The surface this binder covers is a patchwork: an N-terminal loop, a short helical region, parts of several strands and a loop near the C terminus. It belongs to an archaeal DUF4258 domain-containing protein, and the design facing it is an 86-residue minibinder. Every structure here is a prediction, and every verdict on binding is computed from those structures rather than measured.

Target sequence: MGIYSTKPIQRVSPQEFQDLIKGKNVVISPHAIWHLSNQQRKVFNVEELISMVKRETPRKVYLQENERYAAYYRKSDGYRKLIIEIKDNKTIVVTFVDMSEIPKLNL

Starting binder: QLKLYEDDDYILVDVMEFKVNGKPYSVYFYRTKEGILLRVVKDYKEVVFEFIAKNREEIIKEFRKNLKGIPDELIEYIIEIFENHQ

Predicted starting complex, target first:
Amino acid sequence: MGIYSTKPIQRVSPQEFQDLIKGKNVVISPHAIWHLSNQQRKVFNVEELISMVKRETPRKVYLQENERYAAYYRKSDGYRKLIIEIKDNKTIVVTFVDMSEIPKLNL
Amino acid sequence: QLKLYEDDDYILVDVMEFKVNGKPYSVYFYRTKEGILLRVVKDYKEVVFEFIAKNREEIIKEFRKNLKGIPDELIEYIIEIFENHQ
């Protein structure tokens, strides 16, 4: 059932992903920081997400069932996973989560 | 950065989303001292239920009890995430 989930279904090379987003405006979803506390939202710099998408190459990228992408970017201590939707000539950051390791997947 | 909210005992380690009957749901996975907490949020605003999962059987039970209509393959994917973070 190819339904509407973020389950990863295919590896995408980082270079292929960069080609897909090249030249598109980067937009941050209003819901991207939902998981942050009210205090964290007040100090969080959303430009950090935009800069990461524009200037960095992810270490791993997966296509998801809902046709979004999970892109994992290196941080100084761990990784930041971005859920990205490419729609209407925009690169939309839907949400993010910080983690110590990229999950091991059977793909 | 491993902590993303006020409670220092909870560390967000993953998130996944899906739709059931056209409604979006998110499952937030937090590492806690007692185990992995799963927090289920409807429509990006309403926490519908949450629990600290001890094993796969508990996850199956809680999702079938609290979220009728969720496909078994989504429950299995949720379990896969849980097991990757134990």

Each variant is built on the working design, the best one so far, and compared with it.

## Tyr5Ser and Phe18Leu

The variant with Tyr5Ser and Phe18Leu is predicted to perform on par with the starting design, which stays in place. In a binder loop, Tyr5 rests against the target's Gln40, whereas the small serine only grazes the region around target Trp34 to Asn38. On the binder's first strand, leucine meets target Ser5 just as phenylalanine does. New contacts appear elsewhere, including a hydrogen bond from binder Tyr30 to the backbone of target His35, but bring no net benefit.

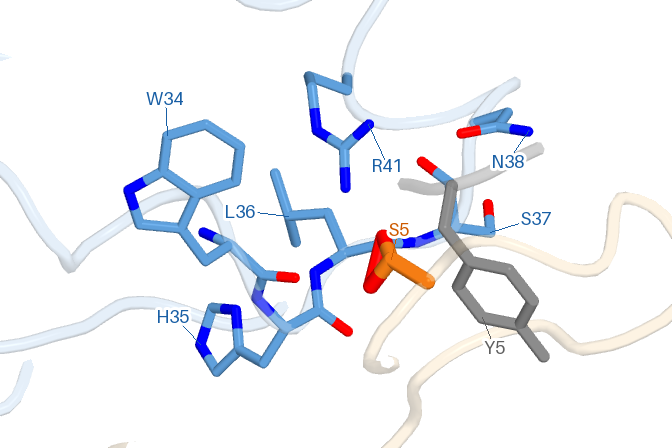
Tyr5Ser near target Trp34 to Asn38 and Arg41, with the old binder laid onto the new pose, the old side chain in gray, the new one in orange and target residues in blue. Only one of the repeated predictions is pictured each time, with dashes for its possible hydrogen bonds; the description keeps to bonds found in a majority of the models.

## Leu12Lys and Tyr77Gln

When Leu12Lys and Tyr77Gln are introduced, predicted binding weakens, and both are dropped. The binder's Leu12, on the first strand, normally lies against target His35 and Val97, while its Tyr77, on the second helix, covers target Lys7 and Pro8. The variant has no reliable placement on the target. Trading two largely nonpolar surfaces for flexible, polar side chains plausibly costs packing, though either swap could be responsible.

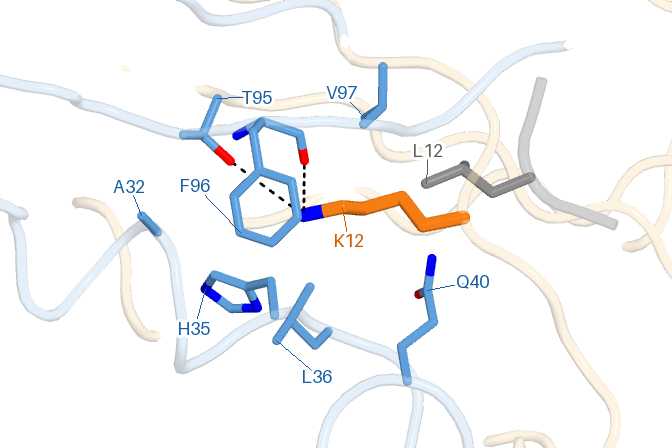
Leu12Lys with target His35, Leu36, Gln40 and Val97.

## Phe18Trp and Lys68Pro

Compared with the working design, the binder carrying Phe18Trp and Lys68Pro shows a gain in predicted affinity, and both swaps are kept. Tryptophan's larger ring system holds on to target Ser5 and also reaches Ile3. Binder position 68, in a loop, makes no lasting target contact as either residue.

The pose shifts as well. Binder Leu12 gains contact with target Leu36 and a backbone hydrogen bond to Gln40, and binder Tyr30 bonds to the backbone of target His35, while some packing against target Thr6 and Trp34 is lost. The tryptophan's reach is an appealing explanation, but proline could also help by stiffening its loop.

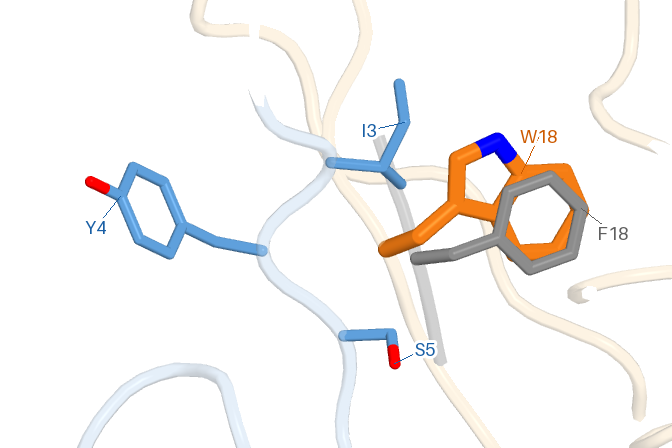
Phe18Trp beside target Ile3, Tyr4 and Ser5.

## Leu74Phe and Asn84Phe

Together, Leu74Phe and Asn84Phe are a predicted gain for binding, and they join the working design. Both sit on the binder's second helix. At 74, the ring turns a glancing contact with target Ile3 and Ser5 into real packing. At 84, asparagine only brushes target Pro103, but phenylalanine lies across Glu101, Ile102 and Pro103, a largely nonpolar patch that suits it. Binder His85 also picks up target Met99, and binder Ile11 picks up Gln39. This variant alone cannot say which ring helps.

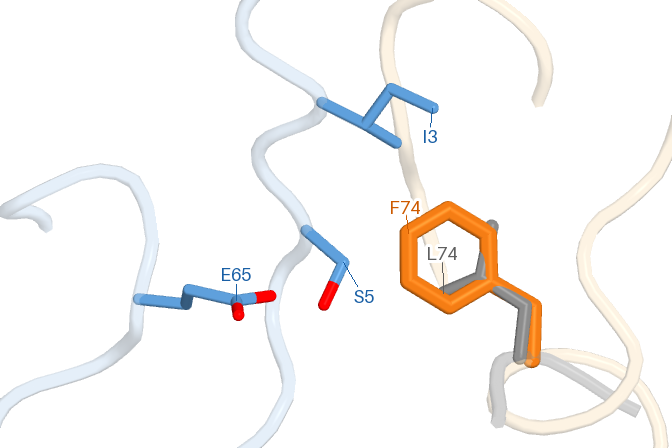
Leu74Phe near target Ile3, Ser5 and Glu65.

## Phe74Leu

Following Phe74Leu, the binder is expected to bind more tightly, so leucine returns to the working design. It has only light contact with target Ile3 and Ser5, less than the ring has, while binder Lys45 gains a contact with target Trp34. The local contacts do not explain the improvement. The reversal does separate the previous pair, though: the benefit belongs to Asn84Phe, and the extra packing at 74 is no advantage.

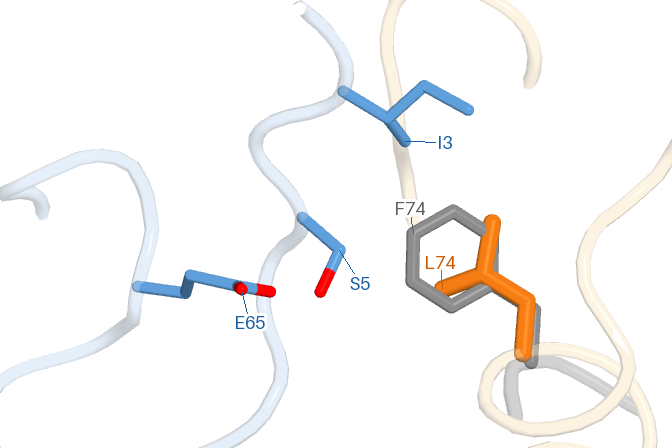
Phe74Leu near target Ile3, Ser5 and Glu65.

## Tyr5Phe and Val15Thr

The variant with Tyr5Phe and Val15Thr performs better in the prediction, and both swaps carry forward. In the current pose, neither ring at binder position 5 keeps a steady hold on the target. On the first strand, Val15 skims target Thr6, Lys81, Thr95 and Val97, and the similarly shaped but more polar threonine skims all of these except Thr6. Such faint contacts offer no clear reason for the gain.

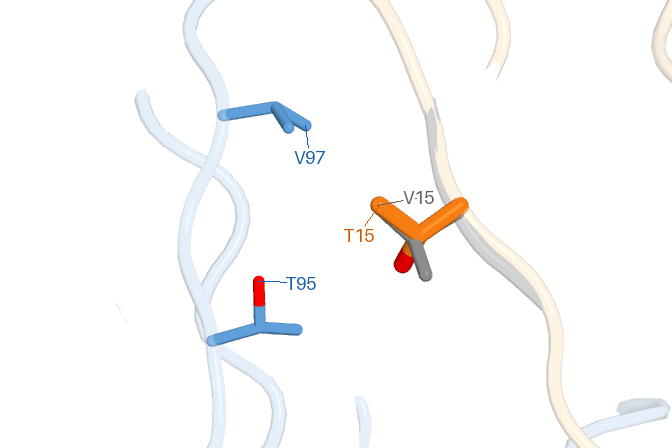
Val15Thr beside target Thr95 and Val97.

## Ile11Glu and Tyr44Ser

With Ile11Glu and Tyr44Ser introduced, modelled binding is weakened, and neither is kept. On the binder's first strand, Ile11 sits against target Gln39 and Gln40, but glutamate keeps only Gln40. The binder's loop residue Tyr44 lies against target His31 and Trp34 and makes a backbone hydrogen bond to His35, whereas serine hardly reaches even Trp34. Binder Val41 also loses target His35. Removing a ring from among the target's aromatic residues looks costly, although the glutamate may share the blame.

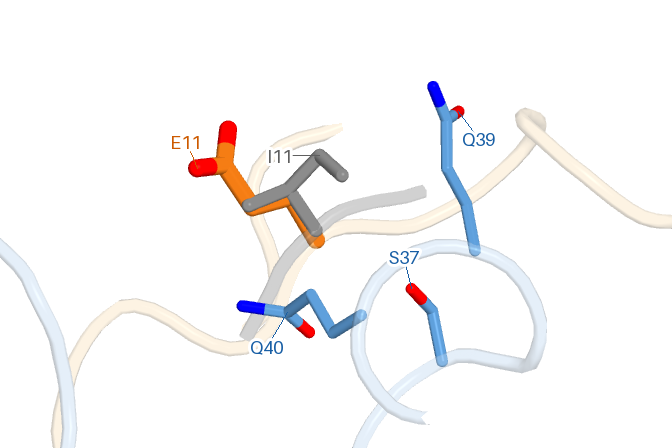
Ile11Glu near target Ser37, Gln39 and Gln40.

## Trp18Phe

Relative to the working design, the binder carrying Trp18Phe shows a loss of predicted affinity, so tryptophan stays. The smaller ring still meets target Ser5 but gives up Ile3, and binder Tyr44 loses its backbone hydrogen bond to target His35. This single swap shows that the tryptophan contributes in its own right, probably by covering the nonpolar Ile3.

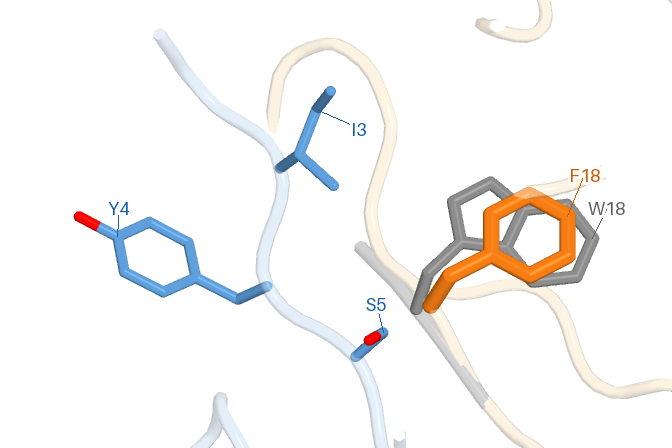
Trp18Phe beside target Ile3, Tyr4 and Ser5.

## Asp8Gly and Leu12Tyr

The pairing of Asp8Gly and Leu12Tyr is a large predicted loss for binding and is discarded. Glycine removes the hydrogen bond between the binder's loop residue Asp8 and target Asn38. Tyrosine keeps leucine's contacts with target Leu36, Val97 and Gln40, and adds His35 and a hydrogen bond to Thr95. Elsewhere, however, binder Val41 and Tyr44 lose their links to target His35, and binder Ile11 loses Gln39. The bulkier ring may push its neighbors out of position, or glycine may loosen the loop.

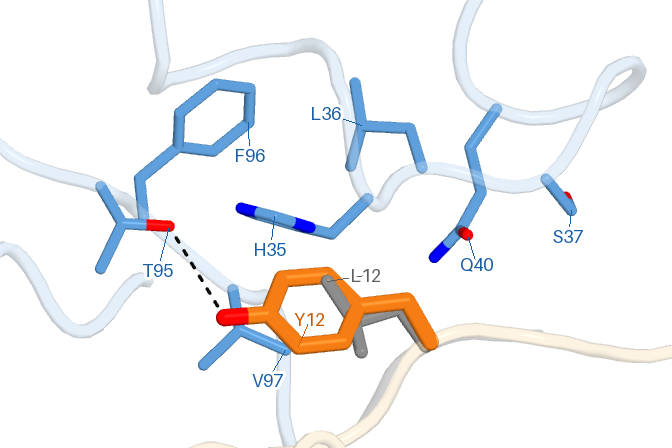
Leu12Tyr among target His35, Leu36, Gln40, Thr95 and Val97.

## Asp8Asn

After Asp8Asn, the binder is expected to bind about as tightly as the working design, which keeps its aspartate. Asparagine loses the hydrogen bond to target Asn38 and only grazes Gln39. That bond therefore seems dispensable, which points suspicion for the previous loss toward Leu12Tyr without clearing the glycine.

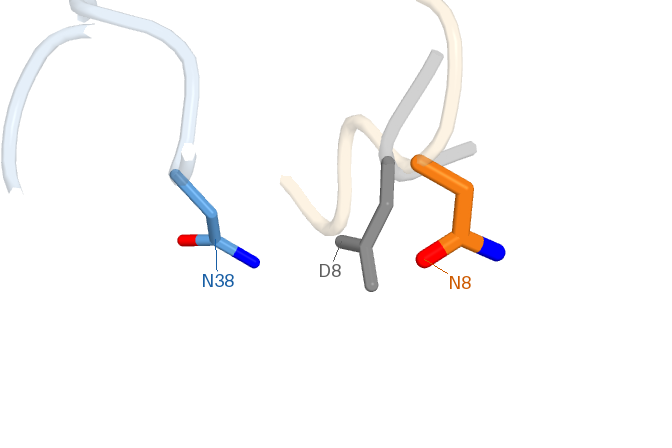
Asp8Asn beside target Asn38.

## Asp9Ser and Glu17Lys

The variant with Asp9Ser and Glu17Lys is predicted to perform far worse and is set aside. The binder's Asp9, in a loop, has no stable target contact to lose. Its Glu17, on the first strand, makes backbone hydrogen bonds with target Thr6 and a salt bridge with target Arg68. With both swaps, the model cannot place the binder with confidence. Lysine would bring a positive charge toward that arginine, making it the likelier cause.

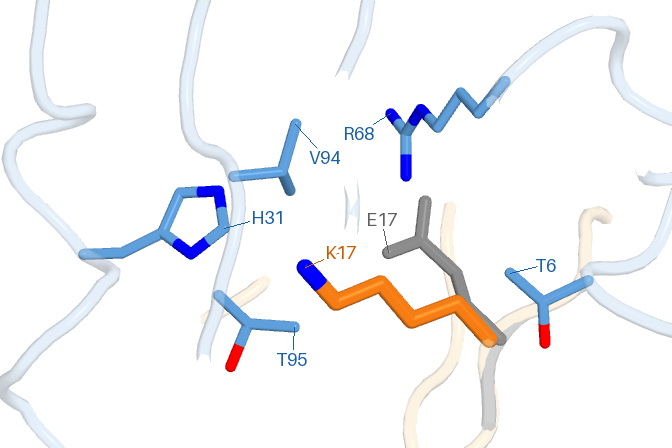
Glu17Lys near target Thr6 and Arg68, with the variant laid onto the earlier design's pose.

## Pro71Val

Introducing Pro71Val leaves predicted binding essentially unchanged, and proline remains. This binder loop residue rests against target Ile3, which valine only brushes. Meanwhile, the contact with target Gln39 passes from binder Ile11 to binder Asp8. Close packing from position 71 appears to be optional.

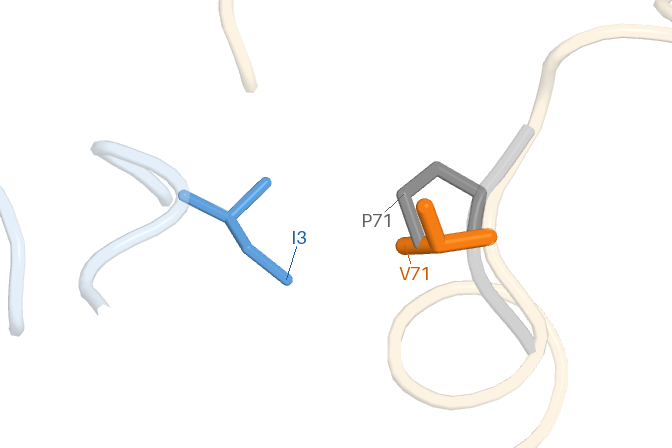
Pro71Val beside target Ile3.

## Phe84Met

Compared with the working design, the binder carrying Phe84Met shows no real change in computed affinity, so phenylalanine stays. Methionine keeps target Pro103 but lets go of Glu101 and Ile102, and binder His85 loses target Met99. A flexible hydrophobic side chain that reaches the proline seems able to stand in for the ring.

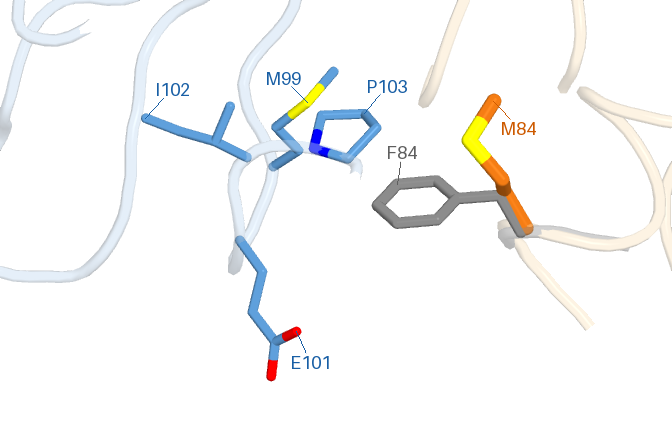
Phe84Met near target Met99, Glu101, Ile102 and Pro103.

## Val41Ser and Phe84Ile

Combining Val41Ser and Phe84Ile is a loss for predicted binding, and neither carries forward. On the binder's third strand, serine nearly gives up valine's contact with target His35. Isoleucine at 84 keeps only target Pro103, and binder His85 again loses Met99. Methionine sheds those same contacts without penalty, so the cause may be the serine, or isoleucine's branched shape, which is less comfortable in a helix.

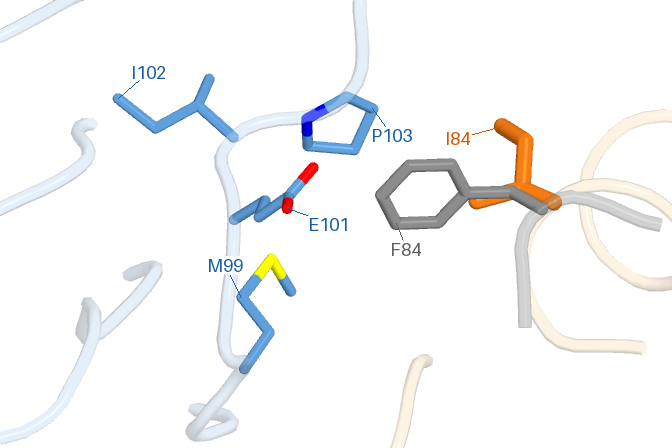
Phe84Ile near target Met99, Glu101, Ile102 and Pro103.

## Glu17Leu

Following Glu17Leu, the binder is expected to bind much less tightly, and glutamate is retained. Leucine preserves the backbone hydrogen bonds with target Thr6, but it cannot form the salt bridge with target Arg68. That charge pair is the likely missing ingredient, a reading that also fits the earlier variant with lysine here.

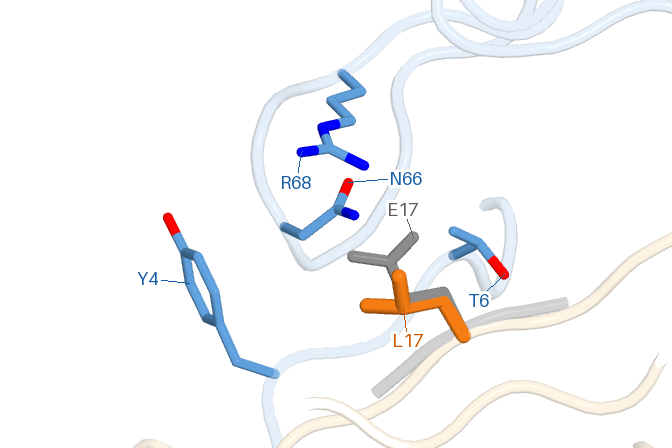
Glu17Leu near target Tyr4, Thr6, Asn66 and Arg68.

## Asp14Gln

In the prediction, the Asp14Gln variant performs far worse, so aspartate stays. On the binder's first strand, Asp14 forms a salt bridge with target Lys81. The longer, neutral glutamine only skims Lys81, Val97 and Met99. Binder Tyr44 also loses its hydrogen bond to target His35, and binder His85 its contact with Met99. Polarity alone is apparently not enough here, and the lysine seems to need an acidic partner.

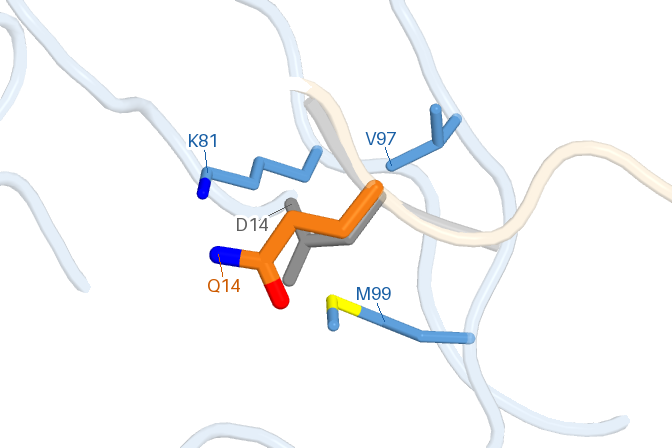
Asp14Gln near target Lys81, Val97 and Met99.

## Leu12Phe and Pro71Leu

When Leu12Phe and Pro71Leu are introduced, predicted binding is weakened, and the working design stands. Leucine at 71 meets target Ile3 as proline does. Phenylalanine at 12 keeps the existing contacts and adds target His35, but binder Val41 loses that histidine and binder Ile11 loses target Gln39 and Gln40. The resemblance to the tyrosine variant suggests that a ring crowds this spot, although position 12 is never changed alone.

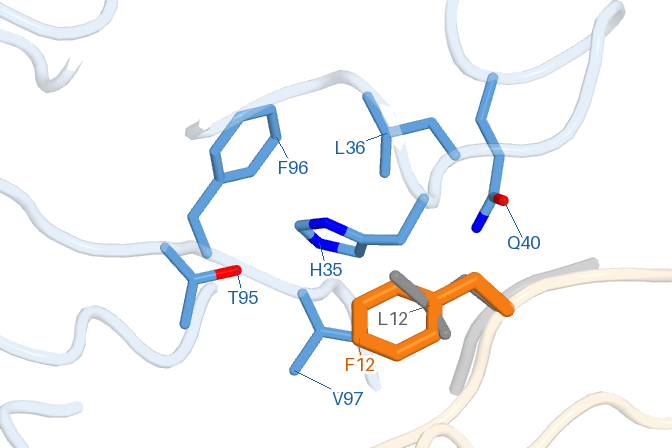
Leu12Phe among target His35, Leu36, Gln40 and Val97.

## What the target wants

The best design carries Tyr5Phe, Val15Thr, Phe18Trp, Lys68Pro and Asn84Phe. It is predicted to bind far better than the start, with a confidently modelled interface.

Final binder: QLKLFEDDDYILVDTMEWKVNGKPYSVYFYRTKEGILLRVVKDYKEVVFEFIAKNREEIIKEFRKNLPGIPDELIEYIIEIFEFHQ

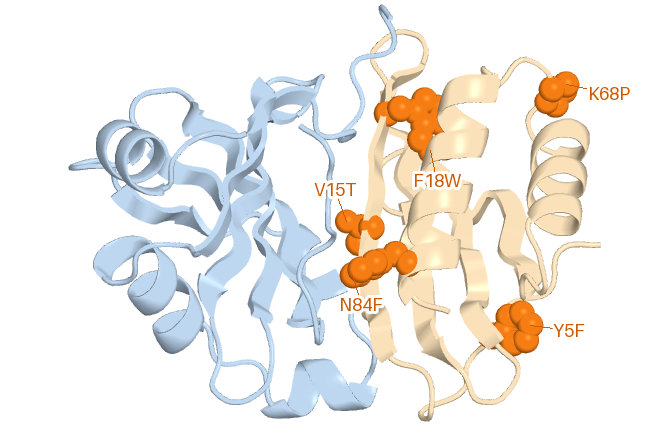
The whole final complex, with the target in pale blue, the binder in pale orange and side chains that differ from the start as orange spheres.

Above all, the predictions favor acidic residues on the binder's first strand: Asp14 facing target Lys81, and Glu17 facing target Arg68 while its backbone pairs with Thr6. They also favor tryptophan at binder position 18, over target Ile3 and Ser5, and phenylalanine or methionine at 84, against target Pro103. At binder position 74, leucine does better than phenylalanine.

Less certainly, since the evidence comes from paired swaps, they favor keeping binder Leu12 against target Leu36 and Val97, along with the packing from binder Ile11, Val41, Tyr44 and Tyr77. The binder's Phe5, Thr15 and Pro68 have no individually established role, while positions 8 and 71 tolerate asparagine and valine, respectively.

What the predictions advise against is removing either acidic charge, shrinking Trp18 and, probably, putting a ring or a charge at binder position 12. They give no reason to add bulk simply because it touches more of the target.